# Side-chain swaps in a nanobody against a Bradyrhizobium DUF2190 protein

The target was a DUF2190 family protein from Bradyrhizobium elkanii. Its modelled binding site combined strands and loops, and the binder was a nanobody (VHH). All structures and binding effects came from computation, not measurement, and may be mistaken.

Target sequence: MRRREAGHLGFPSCSHSTSRASIAHPKITHMKNQTQKGDAVTVVAPAGGMVSGNGYLFGSMFGIAAETVAAGVSTTLWLVGCYTLPKNSAEAWTFGALIYWDPVTNGGQCTITPGTLKKIGVATAAASNPSPTGNVRLNGVFTS

Starting nanobody: EVQLVESGGGLVQAGGSLRLSCVASGITIANYLMAWYRQPPGNERDWVATIRGRFTDYADSVKGRFTVSRDNAKNTLYLQMNSLEPEDTATYYCWDNRGDIWGQGTLVTVSS

Modelled complex:
Amino acid sequence: MRRREAGHLGFPSCSHSTSRASIAHPKITHMKNQTQKGDAVTVVAPAGGMVSGNGYLFGSMFGIAAETVAAGVSTTLWLVGCYTLPKNSAEAWTFGALIYWDPVTNGGQCTITPGTLKKIGVATAAASNPSPTGNVRLNGVFTS
Amino acid sequence: EVQLVESGGGLVQAGGSLRLSCVASGITIANYLMAWYRQPPGNERDWVATIRGRFTDYADSVKGRFTVSRDNAKNTLYLQMNSLEPEDTATYYCWDNRGDIWGQGTLVTVSS
């Protein structure tokens, strides 16, 4: 079970979430093509490695590094969940705002300015201008 | 137990300099998102500076005067404050994103 984190920079935390009791096993006799749930995928760390808690793009896939690893190491990338991520400090966010990823500025940060950037999720709390981070629920799906 | 302990605050004349330290225990600071905040008397906490790996960012009011840095071997975050102004008077806090962890603060008073 994966633990979730809360942010406190004037923001309400993203929801801490979840376990479910196993229900009695429903008869699932036809689904044989699932390889995993897809909340996370395995990636190979790029040049420069990866740092736990940072956001990374792999093509059109955005996620959060589960662990700090050197380049070339296979590791877990979380594609869904609520995270506190670096943001364009000169923006105010409202709850529910669409969030995009700028992979260049300050080594990667969130913005509410779409441009040609990939949409990664929505704000789960307001954020003041200025402020360094924002709370984001990842959509788990890329748009090109 | 995870702790952040700030030090280096004090009374300084306008135009002067101070270096604040934040010693972390129970966690490593290398490459992780950390920040400095300040709370002026009677006001809310304001963001001052952020460091993440080699990347830094600053509030406009301190750009060019303040520098955030770290010493991974000492597990210590620093804030070098130059050209101090009376408006910089505040309690300064270090903060770690991973668990929303705050230090106890260190008071900086800038006299005119």

Residues were numbered sequentially along each chain, without an antibody numbering scheme. In the starting model, the nanobody's CDR1 loop lay against target Val51, Ser52, Thr68 and Thr133. CDR2 met target Ser89 and the loop from Asn106 to Gly108, and CDR3 touched target Thr84. The framework added contacts with target Leu9, Ser89 and Pro130 to Pro132. Each variant was made from and compared with the current lead, initially this starting design. All swaps were in the nanobody.

## CDR2 and CDR1 against the target loops

The first variant changed arginine 52 to histidine in CDR2 and arginine 98 to valine in CDR3. Arg52 had hydrogen-bonded to the backbone of target Asn106, Gly107 and Gly108, while Arg98 had no consistent partner. The result was a large predicted loss, and the nanobody could not be placed reliably. Histidine is shorter than arginine and usually neutral, so it probably could not replace those bonds, although the two swaps were not separated.

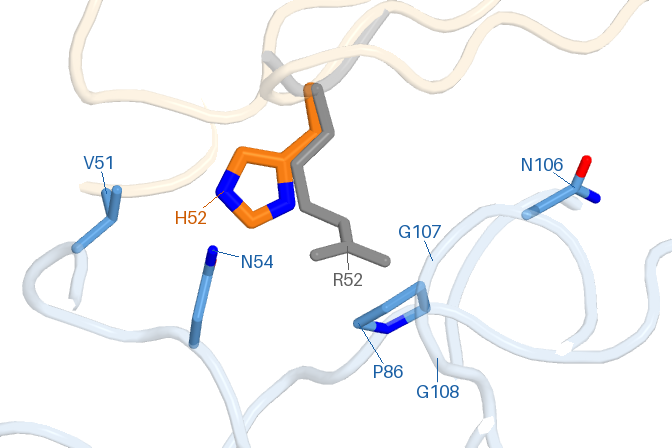
Arginine 52 to histidine, overlaid on the earlier pose near target Asn106 to Gly108, with the old side chain gray, the new one orange and target residues blue. Here and below, any dashes link polar atoms that lie close in one sampled model; a bond that most other predictions lack is treated as absent in the text.

Next, arginine 52 to phenylalanine was paired with asparagine 97 to threonine. Arg52 had held the target loop, and Asn97 in CDR3 had rested on target Thr84. Computed binding went down sharply, leaving no dependable pose. A phenyl ring has no hydrogen-bond donor, which could explain the loss whatever Thr97 contributed.

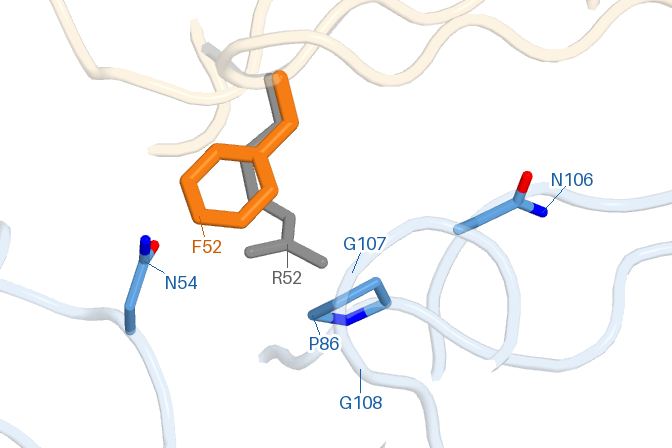
Arginine 52 to phenylalanine, overlaid on the earlier pose beside target Pro86 and Asn106 to Gly108.

A single swap, tyrosine 32 to serine, replaced a CDR1 residue that lay against target Val51 and Ser52 and hydrogen-bonded to Thr68. The calculation disfavored it, and the binding geometry became uncertain. Serine kept a hydroxyl but presumably lacked the reach and surface to fill tyrosine's role in this design.

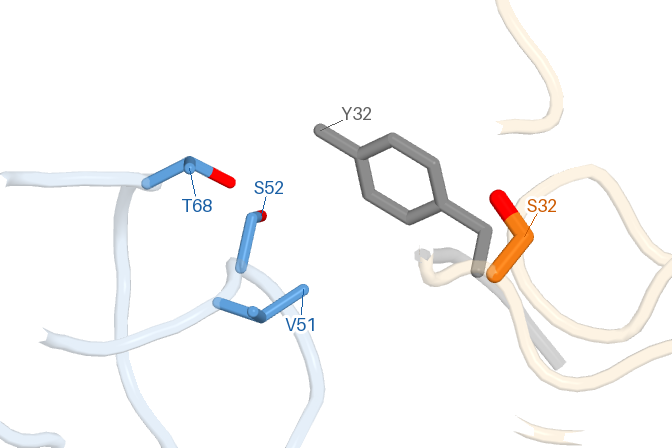
Tyrosine 32 to serine, with target Val51, Ser52 and Thr68.

Another variant combined asparagine 31 to glycine with arginine 52 to tyrosine. Asn31 had touched target Val51, and Arg52 had bonded to the target loop backbone. The modelled interface deteriorated greatly, and no trustworthy pose emerged. Glycine removed a contacting side chain, and tyrosine's lone hydroxyl was probably a poor substitute for arginine's spread of donors.

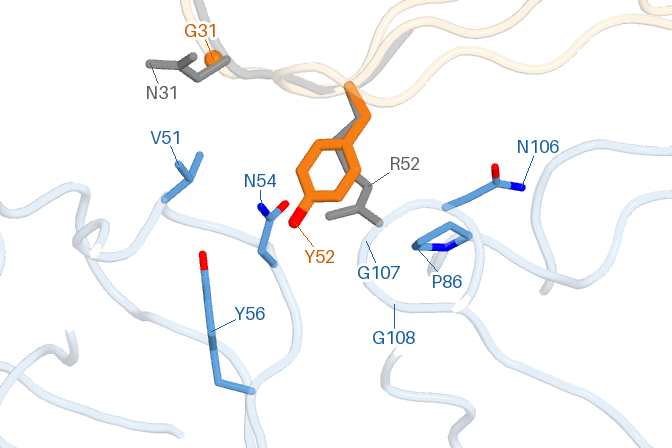
Arginine 52 to tyrosine and asparagine 31 to glycine, overlaid on the earlier pose near target Val51 and Asn106 to Gly108.

## The target strands and the Val51 patch

In CDR3, asparagine 97 to phenylalanine came with glycine 99 to arginine. Asn97 had contacted target Thr84, whereas Gly99 had no regular contact. The pair gave a predicted gain and became the current lead. Phe97 lay against both Thr84 and Thr133 of the target, while Arg99 found no lasting partner. The pose also shifted, loosening nanobody Asn31 from target Val51. Wider coverage of the strands by the ring was a plausible cause, though neither swap was tested alone.

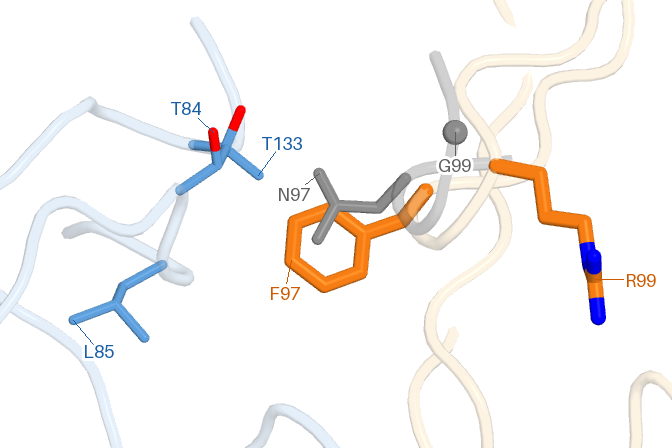
Asparagine 97 to phenylalanine and glycine 99 to arginine, with target Thr84, Leu85 and Thr133.

Asparagine 31 to leucine then altered a residue that now only grazed target Val51. Computed binding went up, and the swap was carried forward. Leu31 settled against Val51, suggesting that an aliphatic side chain suited this nonpolar spot better than a polar amide.

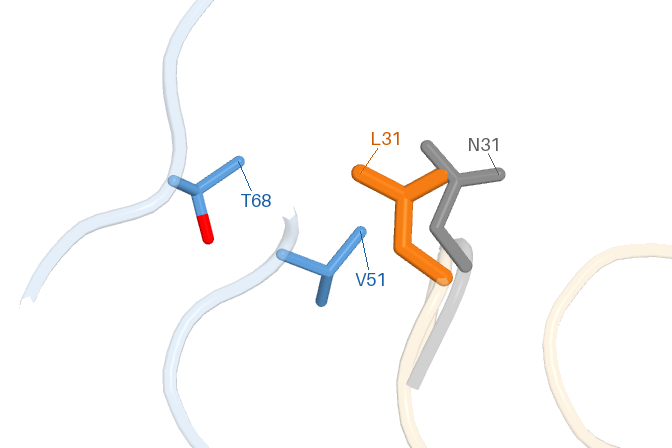
Asparagine 31 to leucine, with target Val51 and Thr68.

The following variant changed leucine 31 to serine and phenylalanine 55 to threonine. Leu31 had covered target Val51, and Phe55 in CDR2 had lain over target Asn106 and Gly107. It was strongly disfavored by the calculation, with no reliable placement. Both swaps put small polar groups in place of larger hydrophobic ones, so packing was probably weakened at both patches.

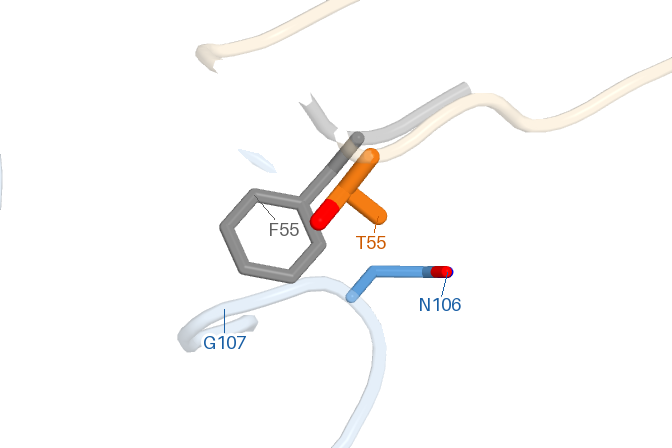
Phenylalanine 55 to threonine, with target Asn106 and Gly107.

Leucine 33 to methionine was tried with phenylalanine 97 to glutamine. In the current lead, Leu33 had touched target Pro86, and Phe97 had spanned target Thr84 and Thr133. The modelled interface improved, and both swaps were kept. Met33 reached Thr133 as well as Pro86, while Gln97 retained only Thr84. The flexible methionine may have taken over surface vacated by the ring, but the gain could not be assigned to either swap.

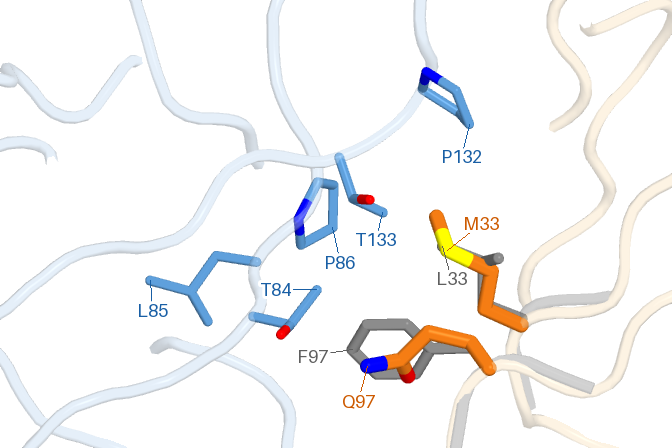
Phenylalanine 97 to glutamine and leucine 33 to methionine, with target Thr84, Pro86 and Thr133.

## Positions across the three CDRs

Arginine 98 to asparagine changed a CDR3 residue with no persistent target contact. A large predicted loss followed, and the pose was no longer well defined. The contacts did not explain this result.

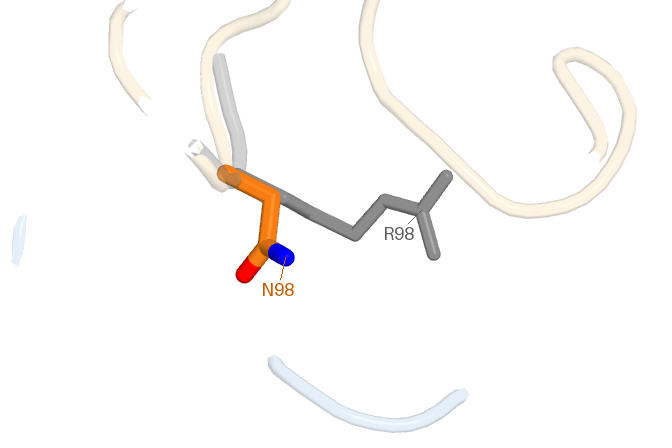
Arginine 98 to asparagine, overlaid on the earlier pose, with no target residue near enough to draw.

One variant combined tyrosine 32 to phenylalanine, arginine 52 to isoleucine and phenylalanine 55 to threonine. Tyr32 had touched target Val51 and bonded to Thr68. Arg52 had leaned on target Pro86 and bonded to the backbone of Asn106 and Gly108, and Phe55 had covered target Asn106 and Gly107. Computed binding fell steeply, with no credible pose. Removing hydrogen-bonding groups at positions 32 and 52 and the ring at 55 offered several possible causes.

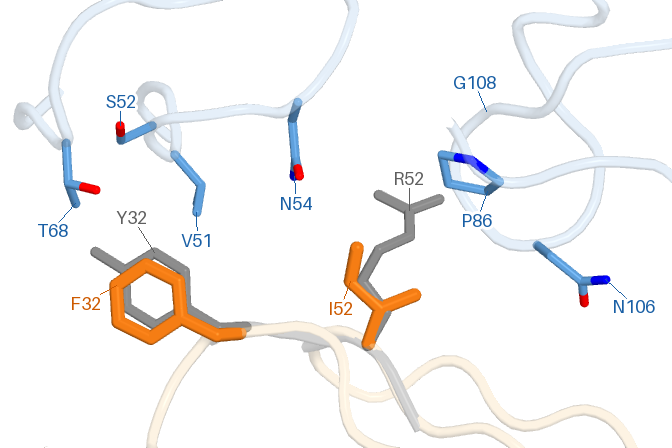
Arginine 52 to isoleucine and tyrosine 32 to phenylalanine, overlaid on the earlier pose near target Val51, Thr68, Pro86, Asn106 and Gly108.

Tyrosine 32 to serine was then made alone in the current lead, where the tyrosine met target Val51 and Thr68. The modelled interface deteriorated greatly. Ser32 made no sustained contact, so the likely cost was packing and a hydrogen bond lost with nothing to replace them.

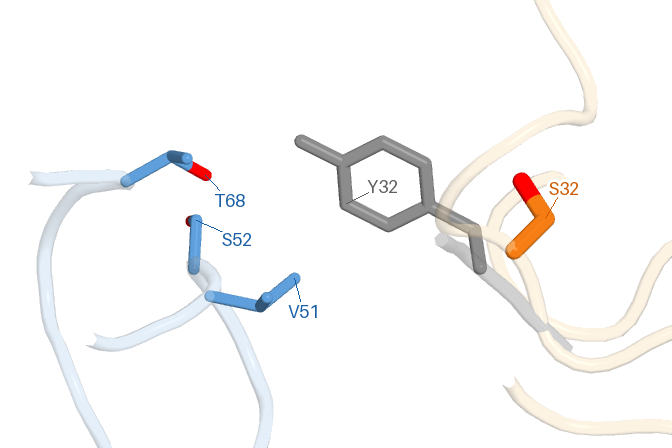
Tyrosine 32 to serine, beside target Val51, Ser52 and Thr68.

Within CDR2, threonine 50 to isoleucine accompanied arginine 52 to serine. Thr50 had only brushed target Pro132, while Arg52 had engaged target Pro86, Asn106 and Gly108. The calculation heavily disfavored the pair and gave no clear placement. Serine was probably too short to reach the loop backbone, and the effect of isoleucine remained unknown.

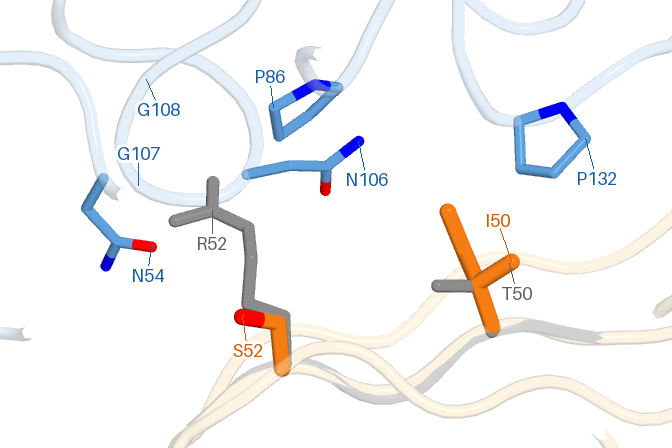
Arginine 52 to serine and threonine 50 to isoleucine, overlaid on the earlier pose near target Asn106 to Gly108 and Pro132.

Also in CDR2, phenylalanine 55 to tyrosine was combined with aspartate 57 to asparagine. Phe55 had rested on target Asn106 and Gly107, and Asp57 had hydrogen-bonded to target Ser89. Computed binding was essentially unchanged, and the current lead stayed. Tyr55 and Asn57 reproduced the old contacts, suggesting that the ring tolerated a hydroxyl and that the Ser89 bond did not require a charge.

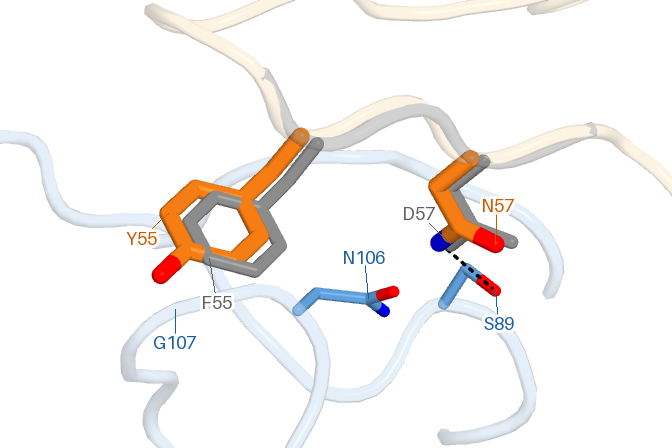
Phenylalanine 55 to tyrosine and aspartate 57 to asparagine, with target Ser89, Asn106 and Gly107.

Leucine 31 to phenylalanine enlarged the side chain lying against target Val51. This brought a predicted loss. Phe31 still touched Val51, so the contacts alone did not account for it, although the rigid ring may have fitted less comfortably than leucine.

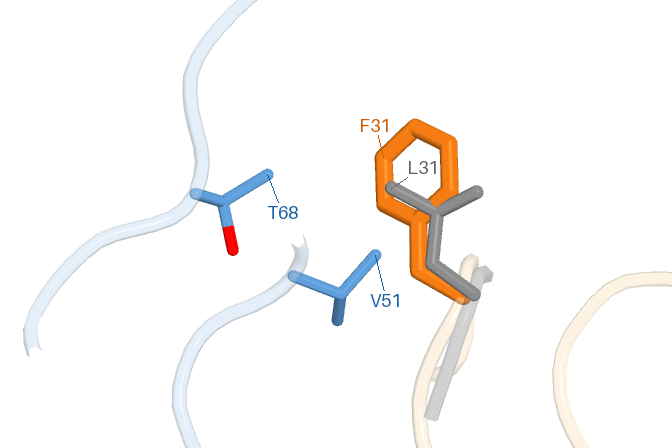
Leucine 31 to phenylalanine, with target Val51 and Thr68.

Arginine 52 to serine was next made by itself, replacing the partner of target Pro86 and of the Asn106 and Gly108 backbone. Computed binding dropped far below that of the current lead, and the pose became unreliable. This isolated position 52 and supported the inference that arginine's length and donors anchored the target loop.

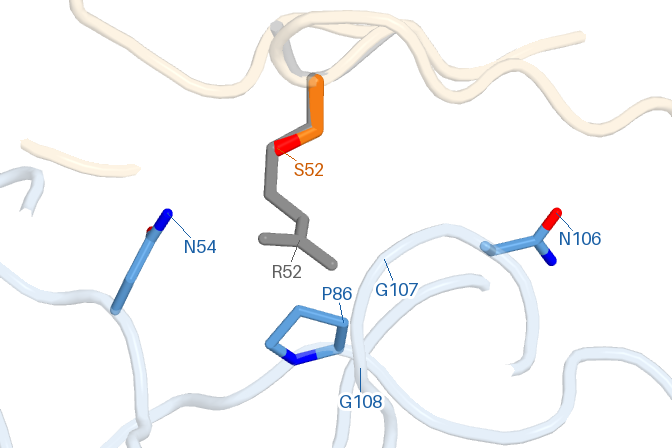
Arginine 52 to serine, overlaid on the earlier pose near target Pro86 and Asn106 to Gly108.

A further variant brought together tyrosine 32 to serine, glutamine 97 to phenylalanine and arginine 98 to asparagine. Tyr32 had contacted target Val51 and Thr68, Gln97 had touched target Thr84, and Arg98 had lacked a stable partner. The combination was favored by the calculation and became the current lead.

Phe97 spread over target Thr84, Leu85, Pro86 and Thr133, and Asn98 hydrogen-bonded to target Asn54 and the backbone of Ser52. Ser32 held no regular contact, Met33 left target Thr133, and Arg52 left target Pro86. Ser32 and Asn98 had each caused a large predicted loss alone in the same design, so their effects depended on context. The smaller residue at 32 may have let CDR3 settle closer, with Phe97 helping to position Asn98, but no variant tested that explanation.

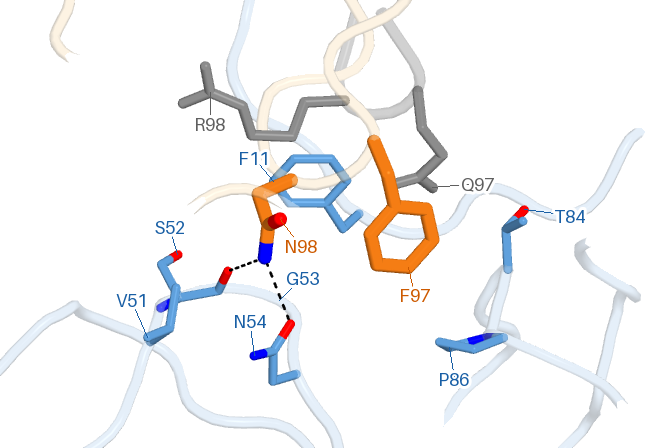
Glutamine 97 to phenylalanine and arginine 98 to asparagine, with target Ser52, Asn54, Thr84 and Pro86.

## The whole interface

That variant was the best overall, with a large predicted gain over the start and a confidently modelled interface. It differed from the starting nanobody in carrying Leu31, Ser32, Met33, Phe97, Asn98 and Arg99.

Final nanobody: EVQLVESGGGLVQAGGSLRLSCVASGITIALSMMAWYRQPPGNERDWVATIRGRFTDYADSVKGRFTVSRDNAKNTLYLQMNSLEPEDTATYYCWDFNRDIWGQGTLVTVSS

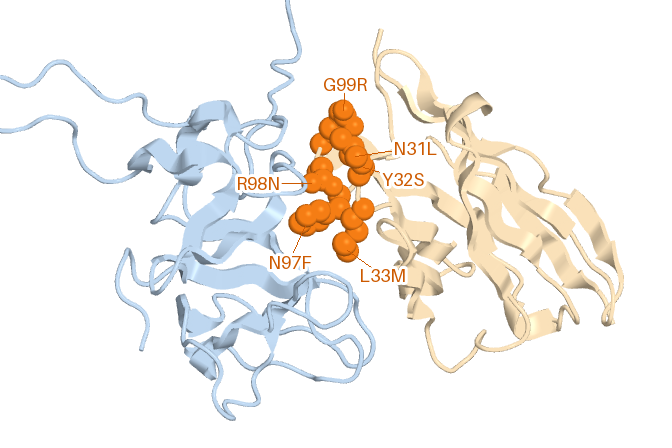
The final complex, with the target pale blue, the nanobody pale orange and side chains that differ from the start as orange spheres.

The predictions most consistently favored arginine at nanobody position 52, a long donor that in the final model bonded to the backbone of target Gly107 and Gly108. Nearby, they supported an aromatic ring at 55 over target Asn106 and Gly107, and accepted aspartate or asparagine at 57 for target Ser89. At 31, leucine was preferred to both asparagine and phenylalanine against target Val51.

Across the strands, the favored combination placed nanobody Met33 on target Pro86, aromatic Phe97 over Thr84 to Pro86 and Thr133, and the amide of Asn98 beside Ser52 and Asn54, together with a small serine at nanobody position 32. Nanobody Tyr37 and Trp47 covered the area around target Pro132, and Trp95 touched target Thr133, but these aromatic residues were never varied.

The calculations argued against replacing Arg52, making 31 and 55 small and polar together, or introducing Ser32 or Asn98 alone. Those last two swaps were favored only as a set with Phe97, so the predictions supported treating CDR1 and CDR3 as one coupled surface.